# Fitting a minibinder to a beetle PBP/GOBP protein

A phenylalanine near the target's C-terminus meets the end of the binder's last helix, in a site rich in aromatic and aliphatic side chains. The target is a PBP/GOBP domain-containing protein from Asbolus verrucosus, and the binder is a three-helix minibinder of 82 residues.

Target sequence: MKYLGFTLLVIAFAAEILTANGSQPTKEETCATEAGVEQEKVKGFEKGEFYEDSKLKDYVFCLSKKIGFQNDAGDFRNDFLHLISSIGGQKGKAFLSKCAVKKDTPRETAYQFFKCFYNNKLQEQETSSSG

Starting binder: MEEELRKIVIEAVKESLEEMKENGEPEISKETKMEIIKAVKRSLMRYIREARRRGAPEKELKELEEEAESLLIQLAFVLHLL

Structure prediction before any mutation:
Amino acid sequence: MKYLGFTLLVIAFAAEILTANGSQPTKEETCATEAGVEQEKVKGFEKGEFYEDSKLKDYVFCLSKKIGFQNDAGDFRNDFLHLISSIGGQKGKAFLSKCAVKKDTPRETAYQFFKCFYNNKLQEQETSSSG
Amino acid sequence: MEEELRKIVIEAVKESLEEMKENGEPEISKETKMEIIKAVKRSLMRYIREARRRGAPEKELKELEEEAESLLIQLAFVLHLL
Repeated sequence: MKYLGFTLLVIAFAAEILTANGSQPTKEETCATEAGVEQEKVKGFEKGEFYEDSKLKDYVFCLSKKIGFQNDAGDFRNDFLHLISSIGGQKGKAFLSKCAVKKDTPRETAYQFFKCFYNNKLQEQETSSSG
Repeated sequence: MEEELRKIVIEAVKESLEEMKENGEPEISKETKMEIIKAVKRSLMRYIREARRRGAPEKELKELEEEAESLLIQLAFVLHLL
């Protein structure tokens, strides 16, 4: 339940916060349709199950662009990097160093970025759960 | 216009984080993250309401709403790093 909160908070939580446009499809719905990805794989990804599936990677890249993490070329947007550095402090800068790594393709860059984020967050949860 | 929304987000969050630093908290609770997001949302919505009151075109207002949405998602993501 605790890990579902993180995953849902990043993707589904944003949809609930921004329900001012309730008649429009969510970014998640739009990107799933465009990528043609199965809902099972999307839900697995939200739980930290990282399928090596090109449709899933297309879905993740679509989301990354719509949220404002990357541009069409797959480069991380400077505005987003500045937000992480300004608000996230040293933790944010360490995260960028570890996870904001350009790969061979834009979709691989996006996929590995989110995968790195989930793995980093899961490790923090495990270290804080002792006692 | 986009730049102004980002300034609003960064300034509001920095003020909240400075208050927490004075309290000596090493990590931000989930509840505090939610309160920060809600406060930023109120500030962004206020900016958009003022733009509407000044007569900004509907196309511009829609773009501001979409940018505010993206910034709130980015903020939620960044706060989860903390």

All structures and binding effects here come from computation rather than measurement. Each variant is made from, and compared with, the incumbent, meaning the best design so far. Residues belong to the binder unless marked as the target's.

## 1. L17A and L82F

Leu17 only grazes target Ile87, while terminal Leu82 rests on target Gly88 and hydrogen-bonds through its backbone to target Lys91. True or false: these replacements boost affinity? False; predicted affinity falls sharply. No reliable pose emerges, so the cause is unclear.

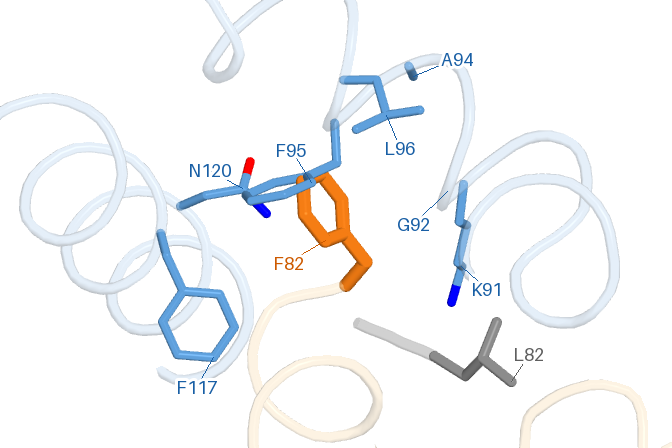
L82F overlaid on the earlier pose near target Lys91 and Phe95, with the old side chain gray, the new one orange and target residues blue. These views use one predicted model apiece and draw its polar contacts as dashes; the text goes by what most predictions agree on, which may be fewer bonds.

## 2. K14E and K41E

Lys14 skims target Ser86, and Lys41 lies against target Ile17, hydrogen-bonding to its backbone. Is reversing both charges a gain, a loss or neutral? Neutral, as modelled. Glu14 makes no lasting contact, and Glu41 keeps the packing without the hydrogen bond, which suggests that bond is dispensable.

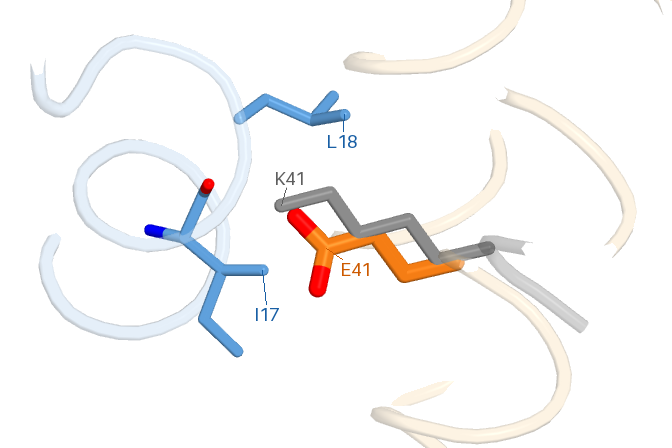
K41E beside target Ile17 and Leu18.

## 3. V13W and V78L

Val13 touches target Ile87, and Val78 nestles among target Leu83, Ile84 and Ile87. Is binding unaffected? No, predicted binding drops. Trp13 adds a hydrogen bond to the backbone of target Ile87, while Leu78 trades target Leu83 for Gly88. Phe77 loses target Phe80, so the new shapes may disturb nearby packing.

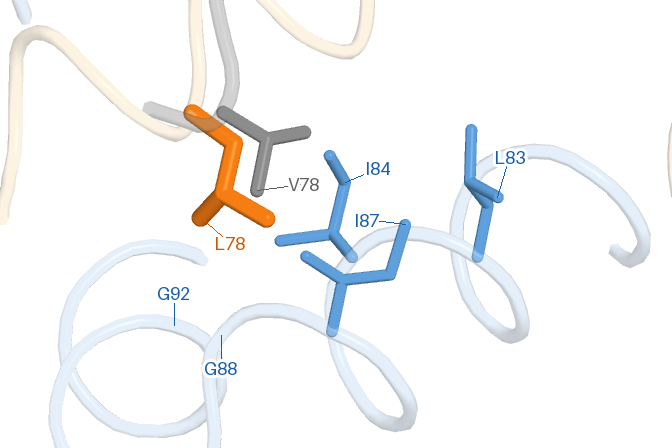
V78L beside target Leu83, Ile84 and Ile87.

## 4. V13L and Q74A

Val13 meets target Ile87. Gln74 hydrogen-bonds to the backbone of target Ile67 and touches target Phe69, Phe80 and Leu83. Is this a weaker binder? Yes, far weaker in prediction, with no dependable pose. Alanine cannot make glutamine's side-chain bond, a plausible cause, though Leu13 may contribute.

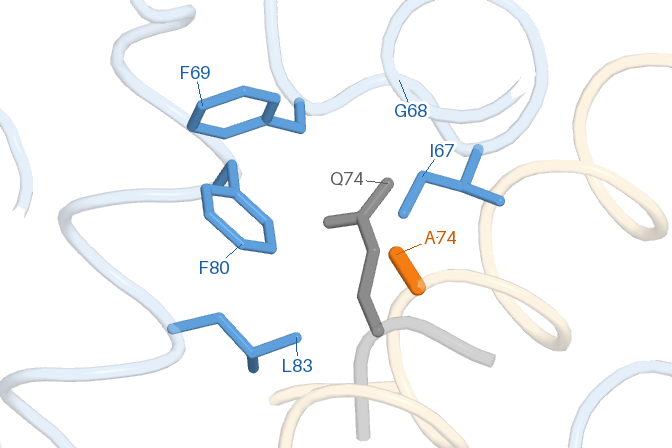
Q74A near target Ile67, Phe69 and Phe80.

## 5. M34F and S70L

Met34 leans on target Phe13, and Ser70 hydrogen-bonds to the backbone of target Lys66. Is the pair affinity-enhancing, reducing or neutral? Neutral, by computation. Phe34 still meets target Phe13, and Leu70 exchanges the bond for contact with target Ile67, perhaps an even trade.

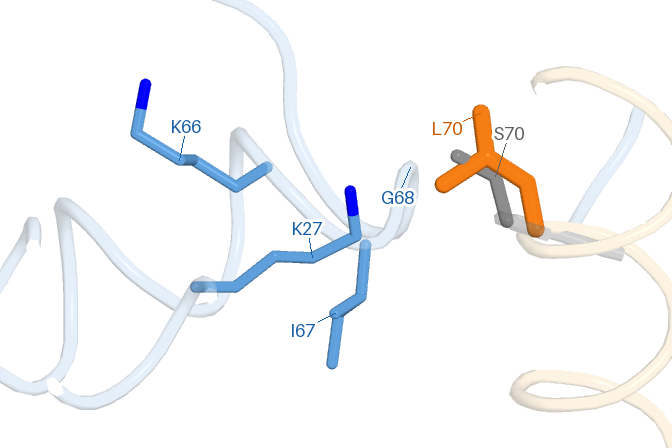
S70L beside target Lys66 and Ile67.

## 6. L17I and L81D

Leu17 brushes target Ile87, while Leu81 sits against target Phe95 and Phe117. True or false: affinity rises? False; computed affinity plunges, and the binder cannot be placed with confidence. Burying a carboxylate among aromatic rings is probably costly, although L17I is not tested alone.

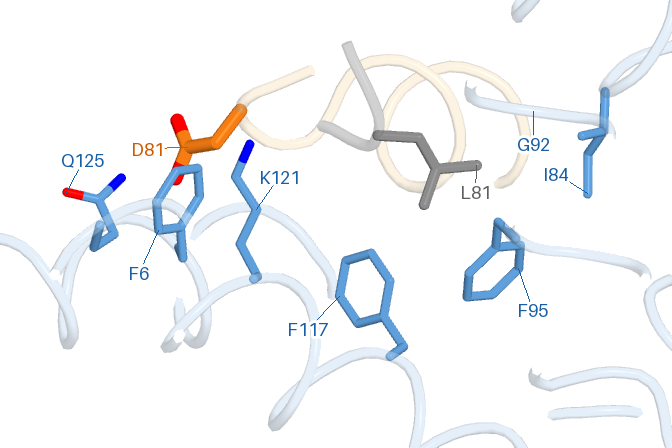
L81D overlaid on the earlier pose near target Phe95 and Phe117.

## 7. S70N and L81F

Ser70 bonds to the backbone of target Lys66, and Leu81 touches target Phe95 and Phe117. Gain, loss or neutral? A predicted gain, and this variant becomes the incumbent.

Asn70 keeps the bond, adds another to target Lys27 and touches target Ile67. Phe81 retains both aromatic partners and also reaches target Ile84, Gly88, Lys91 and Gly92. The amide's extra bonding, the ring's broader surface or both may explain the gain.

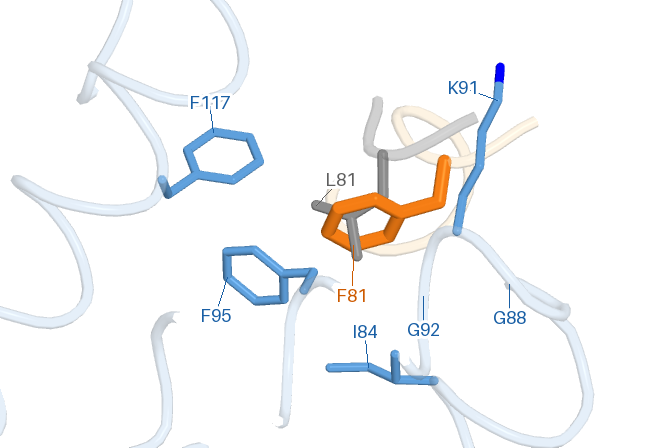
L81F among target Ile84, Phe95 and Phe117.

## 8. F77I and L82I

Phe77 sits among target Val10, Phe69, Phe80, Phe95, Phe113 and Phe117, and Leu82 touches target Ile87. Does binding stay unchanged? No, it is predicted to drop. Ile82 keeps its neighbour, but Ile77 reaches only target Phe69 and Phe117, probably leaving the aromatic pocket underfilled.

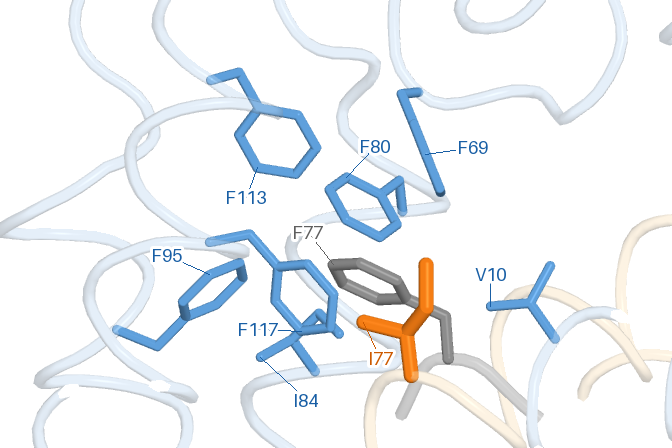
F77I among target Phe69, Phe80, Phe113 and Phe117.

## 9. M34K and F81D

Met34 touches target Phe13 and Ile17, while Phe81's partners include target Ile84, Phe95 and Phe117. Do these replacements weaken the binder? Yes, the modelled loss is large. Lys34 finds no steady partner and Asp81 keeps only target Phe95. Both put charge where the target is nonpolar, a likely mismatch.

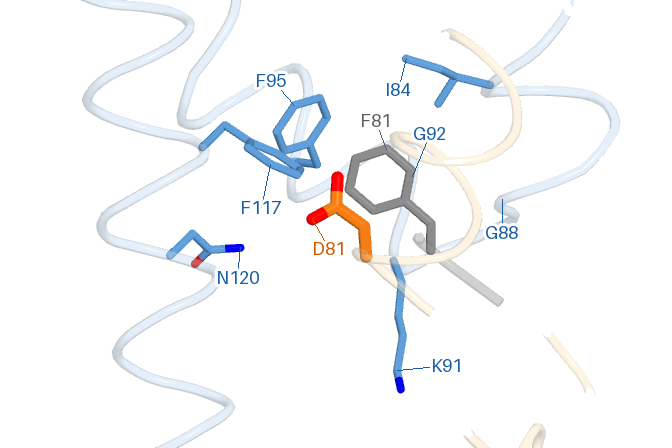
F81D near target Ile84, Phe95 and Phe117.

## 10. E66M and V78K

Glu66 forms a salt bridge with target Lys27, and Val78 contacts target Leu83, Ile84 and Ile87. Is affinity enhanced, reduced or unchanged? Greatly reduced, in prediction, and no trustworthy pose remains. Methionine cannot form the bridge, and lysine probably suits that oily patch poorly.

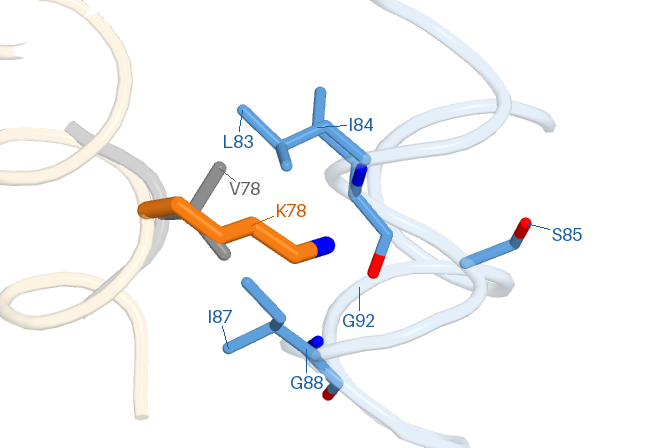
V78K overlaid on the earlier pose near target Leu83, Ile84 and Ile87.

## 11. N70Y and F77W

Asn70 bonds to target Lys27 and Lys66, while Phe77 occupies the target's phenylalanine pocket. True or false: larger side chains here boost affinity? False; predicted affinity goes down.

Tyr70 touches target Gly68 and bonds to target Arg77, while Trp77 meets target Ile67, Phe69 and Phe114. The binder shifts and loses its salt bridges to target Lys27, suggesting that the added bulk does not fit the earlier arrangement.

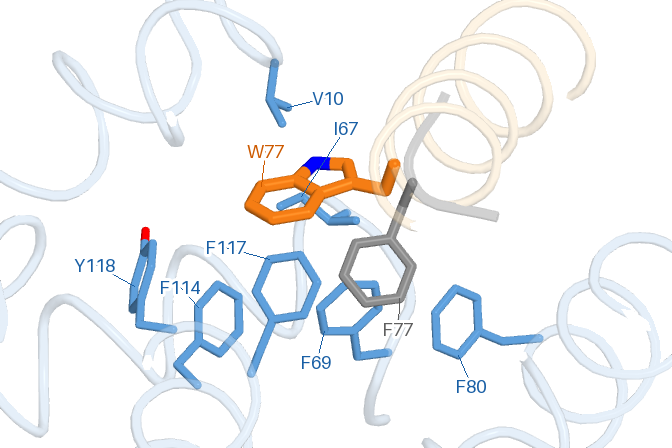
F77W near target Ile67, Phe69 and Phe114.

## 12. H80N and F81L

His80 touches target Val10 and Phe117, and its backbone bonds to target Lys121. Phe81 spans target Ile84, Phe95, Phe117 and their neighbours. Gain, loss or neutral? Computed binding is about level. Asn80 keeps the bond and target Phe117, and Leu81 keeps both phenylalanines. The wider reach of Phe81 therefore seems inessential, though the incumbent retains it.

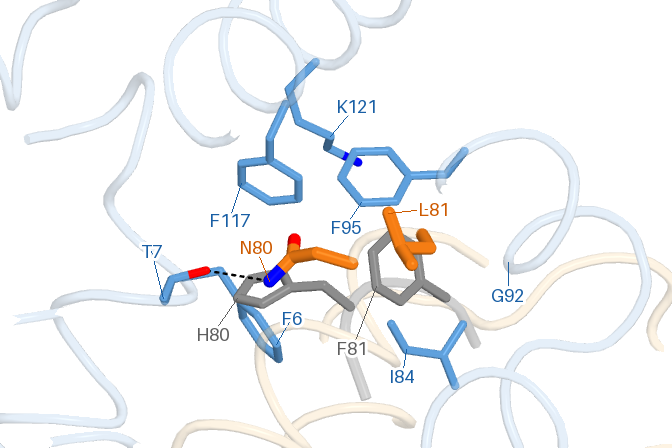
F81L and H80N near target Phe95, Phe117 and Lys121.

## 13. V13I and L72F

Val13 rests on target Ile87, and Leu72 on target Leu18. Is binding left unaffected? No, predicted binding falls steeply. Ile13 keeps its partner, while Phe72 meets target Ala14 instead. These modest contact changes do not explain so large a loss.

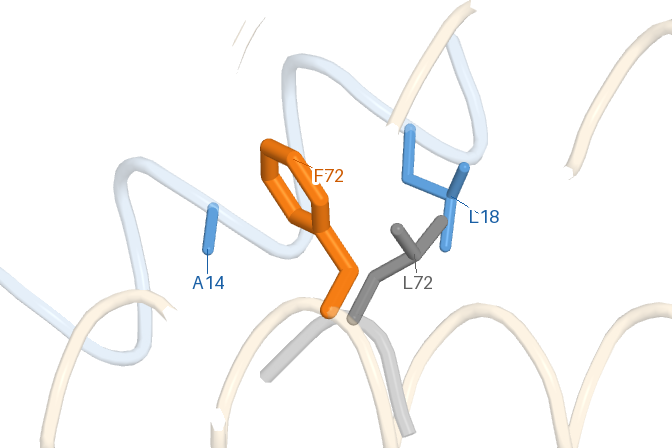
L72F beside target Ala14 and Leu18.

## 14. H80G and F81Y

His80 contacts target Val10 and Phe117, and Phe81 lies against target Gly92, Phe95 and nearby residues. Is the result a weaker binder? Yes, much weaker as modelled, without a credible pose. Glycine may loosen the helix, or tyrosine's hydroxyl may be hard to bury.

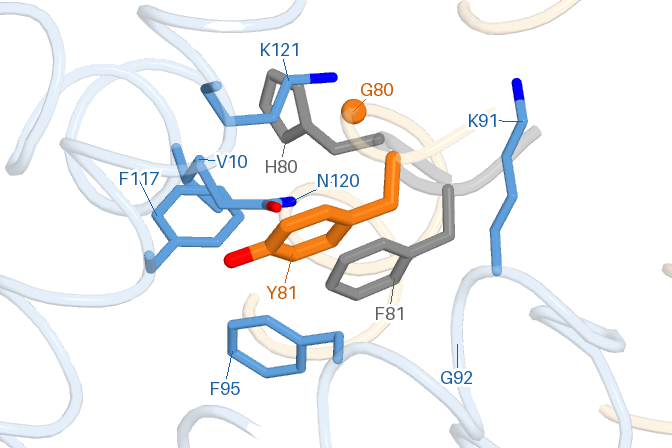
F81Y and H80G overlaid on the earlier pose near target Phe95 and Phe117.

## 15. R6V and E65L

Arg6 forms a salt bridge with target Asp79 but sits near the like-charged target Arg77. Glu65 has no steady target partner. Affinity-enhancing, reducing or neutral? Enhancing, in prediction, and both replacements pass into the incumbent.

Val6 still touches target Asp79, Leu65 reaches target Ile17, Val9 gains target Leu83, and Ile10 gains target His82 and Ser86. Less repulsion and more nonpolar contact may outweigh the lost bridge, but neither replacement can be credited alone.

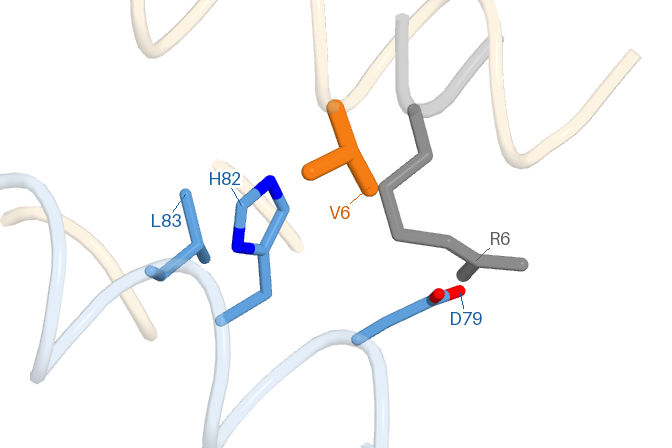
R6V near target Asp79, His82 and Leu83.

## 16. I37V and H80Q

Ile37 now lacks a stable target contact, and His80 touches target Phe6 and Phe117. True or false: affinity improves? False; predicted affinity stays about level. Val37 meets target Ile17, and Gln80 keeps target Phe6 while its backbone bonds to target Lys121. Position 80 appears to accept several polar side chains.

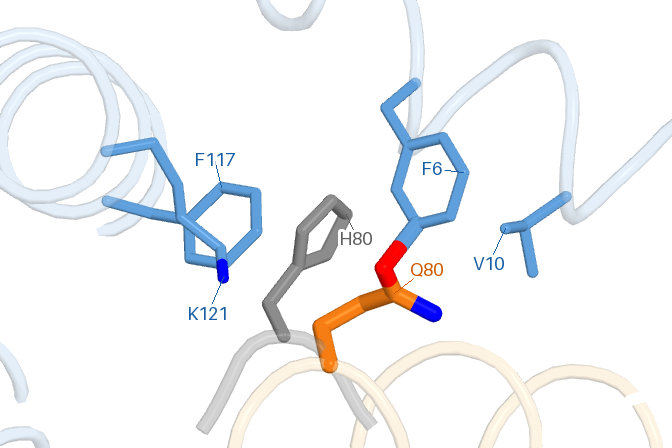
H80Q near target Phe6, Phe117 and Lys121.

## 17. K33I and V78W

Lys33 makes no lasting target contact, while Val78 fits against target Leu83, Ile84 and Ile87. Gain, loss or neutral? A large predicted loss. Ile33 remains unengaged. Trp78 stretches to target Phe95, while Phe77 loses target Phe80 and Phe95, so tryptophan may gain its contacts by crowding its neighbour.

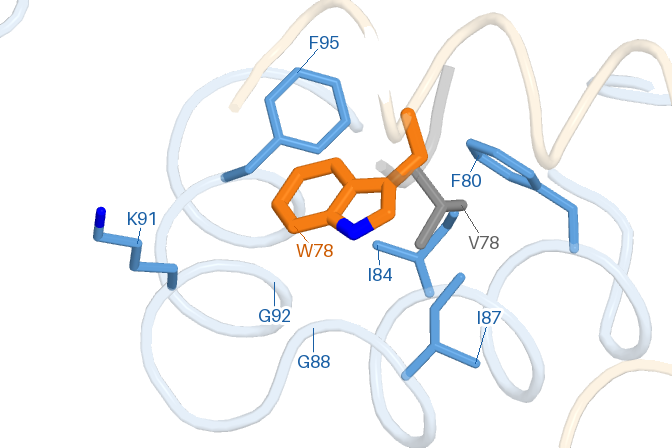
V78W near target Ile84, Ile87 and Phe95.

## 18. E66D and V78I

Glu66 now only brushes target Lys27, and Val78 meets target Leu83, Ile84 and Ile87. Is binding unaffected? Yes, essentially, by computation. Asp66 forms a salt bridge with target Lys27, and Ile78 adds target Phe80 to valine's partners. Isoleucine may be tolerated because it branches as valine does.

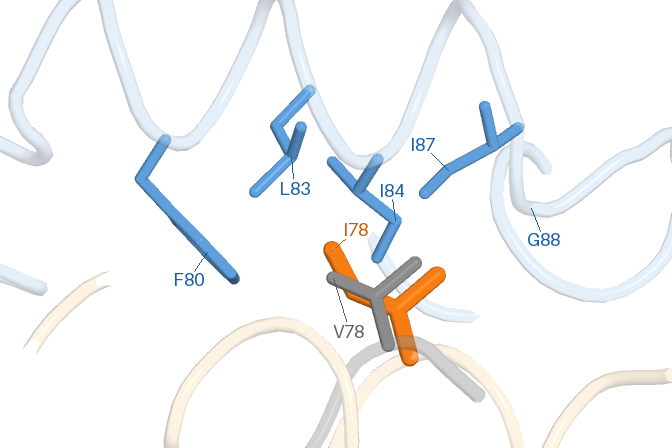
V78I among target Phe80, Leu83, Ile84 and Ile87.

## 19. L71V and F77V

Leu71 grazes target Leu83, and Phe77 is surrounded by target Phe69, Phe80, Phe95, Phe113, Phe114 and Phe117. Does this pair weaken the binder? Yes, predicted binding is far weaker. Val71 stays marginal, while Val77 keeps only target Phe69 and Phe117. A partly emptied pocket is the likelier cause.

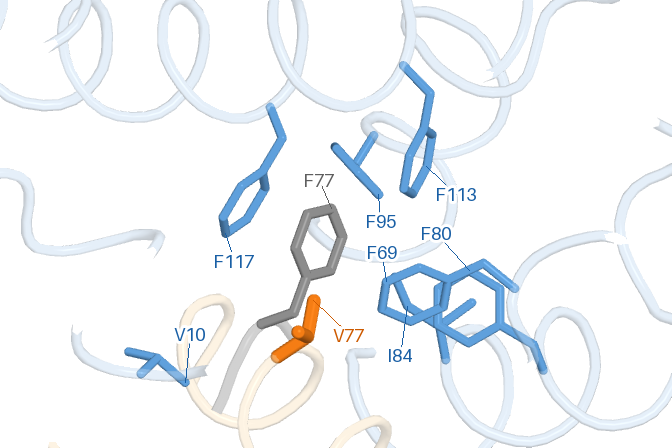
F77V among target Phe69, Phe80, Phe95 and Phe117.

## The resulting design

The best design carries R6V, E65L, S70N and L81F, from variants 7 and 15, and is predicted to bind far better than the start.

Final binder: MEEELVKIVIEAVKESLEEMKENGEPEISKETKMEIIKAVKRSLMRYIREARRRGAPEKELKELLEEAENLLIQLAFVLHFL

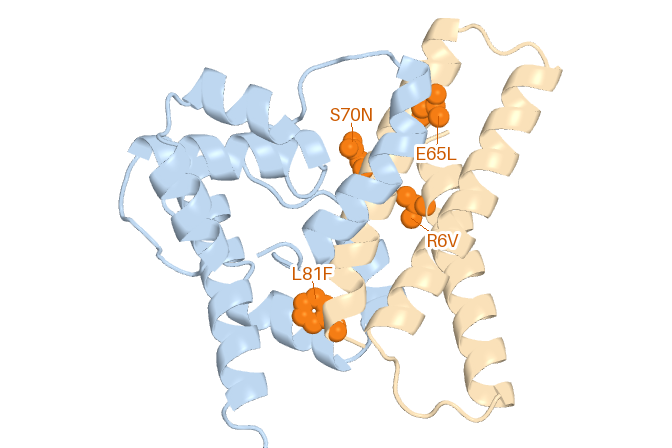
The whole final complex, with the target pale blue, the binder pale orange and side chains that differ from the start as orange spheres.

## What this target wants

The predictions favor an interface carried by helix 3, although paired replacements make each single-position preference an inference. Phenylalanine at 77 suits the target's aromatic pocket better than isoleucine, valine or tryptophan. Position 78 favors valine or isoleucine against target Leu83, Ile84 and Ile87, and position 81 favors phenylalanine or leucine against target Phe95 and Phe117.

Beside this core, the amides of Gln74 and Asn70 supply hydrogen bonds to the target's backbone, though position 70 tolerates alternatives. Position 80 accepts histidine, asparagine or glutamine. At the edges, nonpolar Val6 and Leu65 are favored together.

The predictions argue against charge at 78 or 81, tryptophan at 78, alanine at 74, and glycine at 80 paired with tyrosine at 81. They also favor keeping Val13, since every variant that enlarges it fares worse.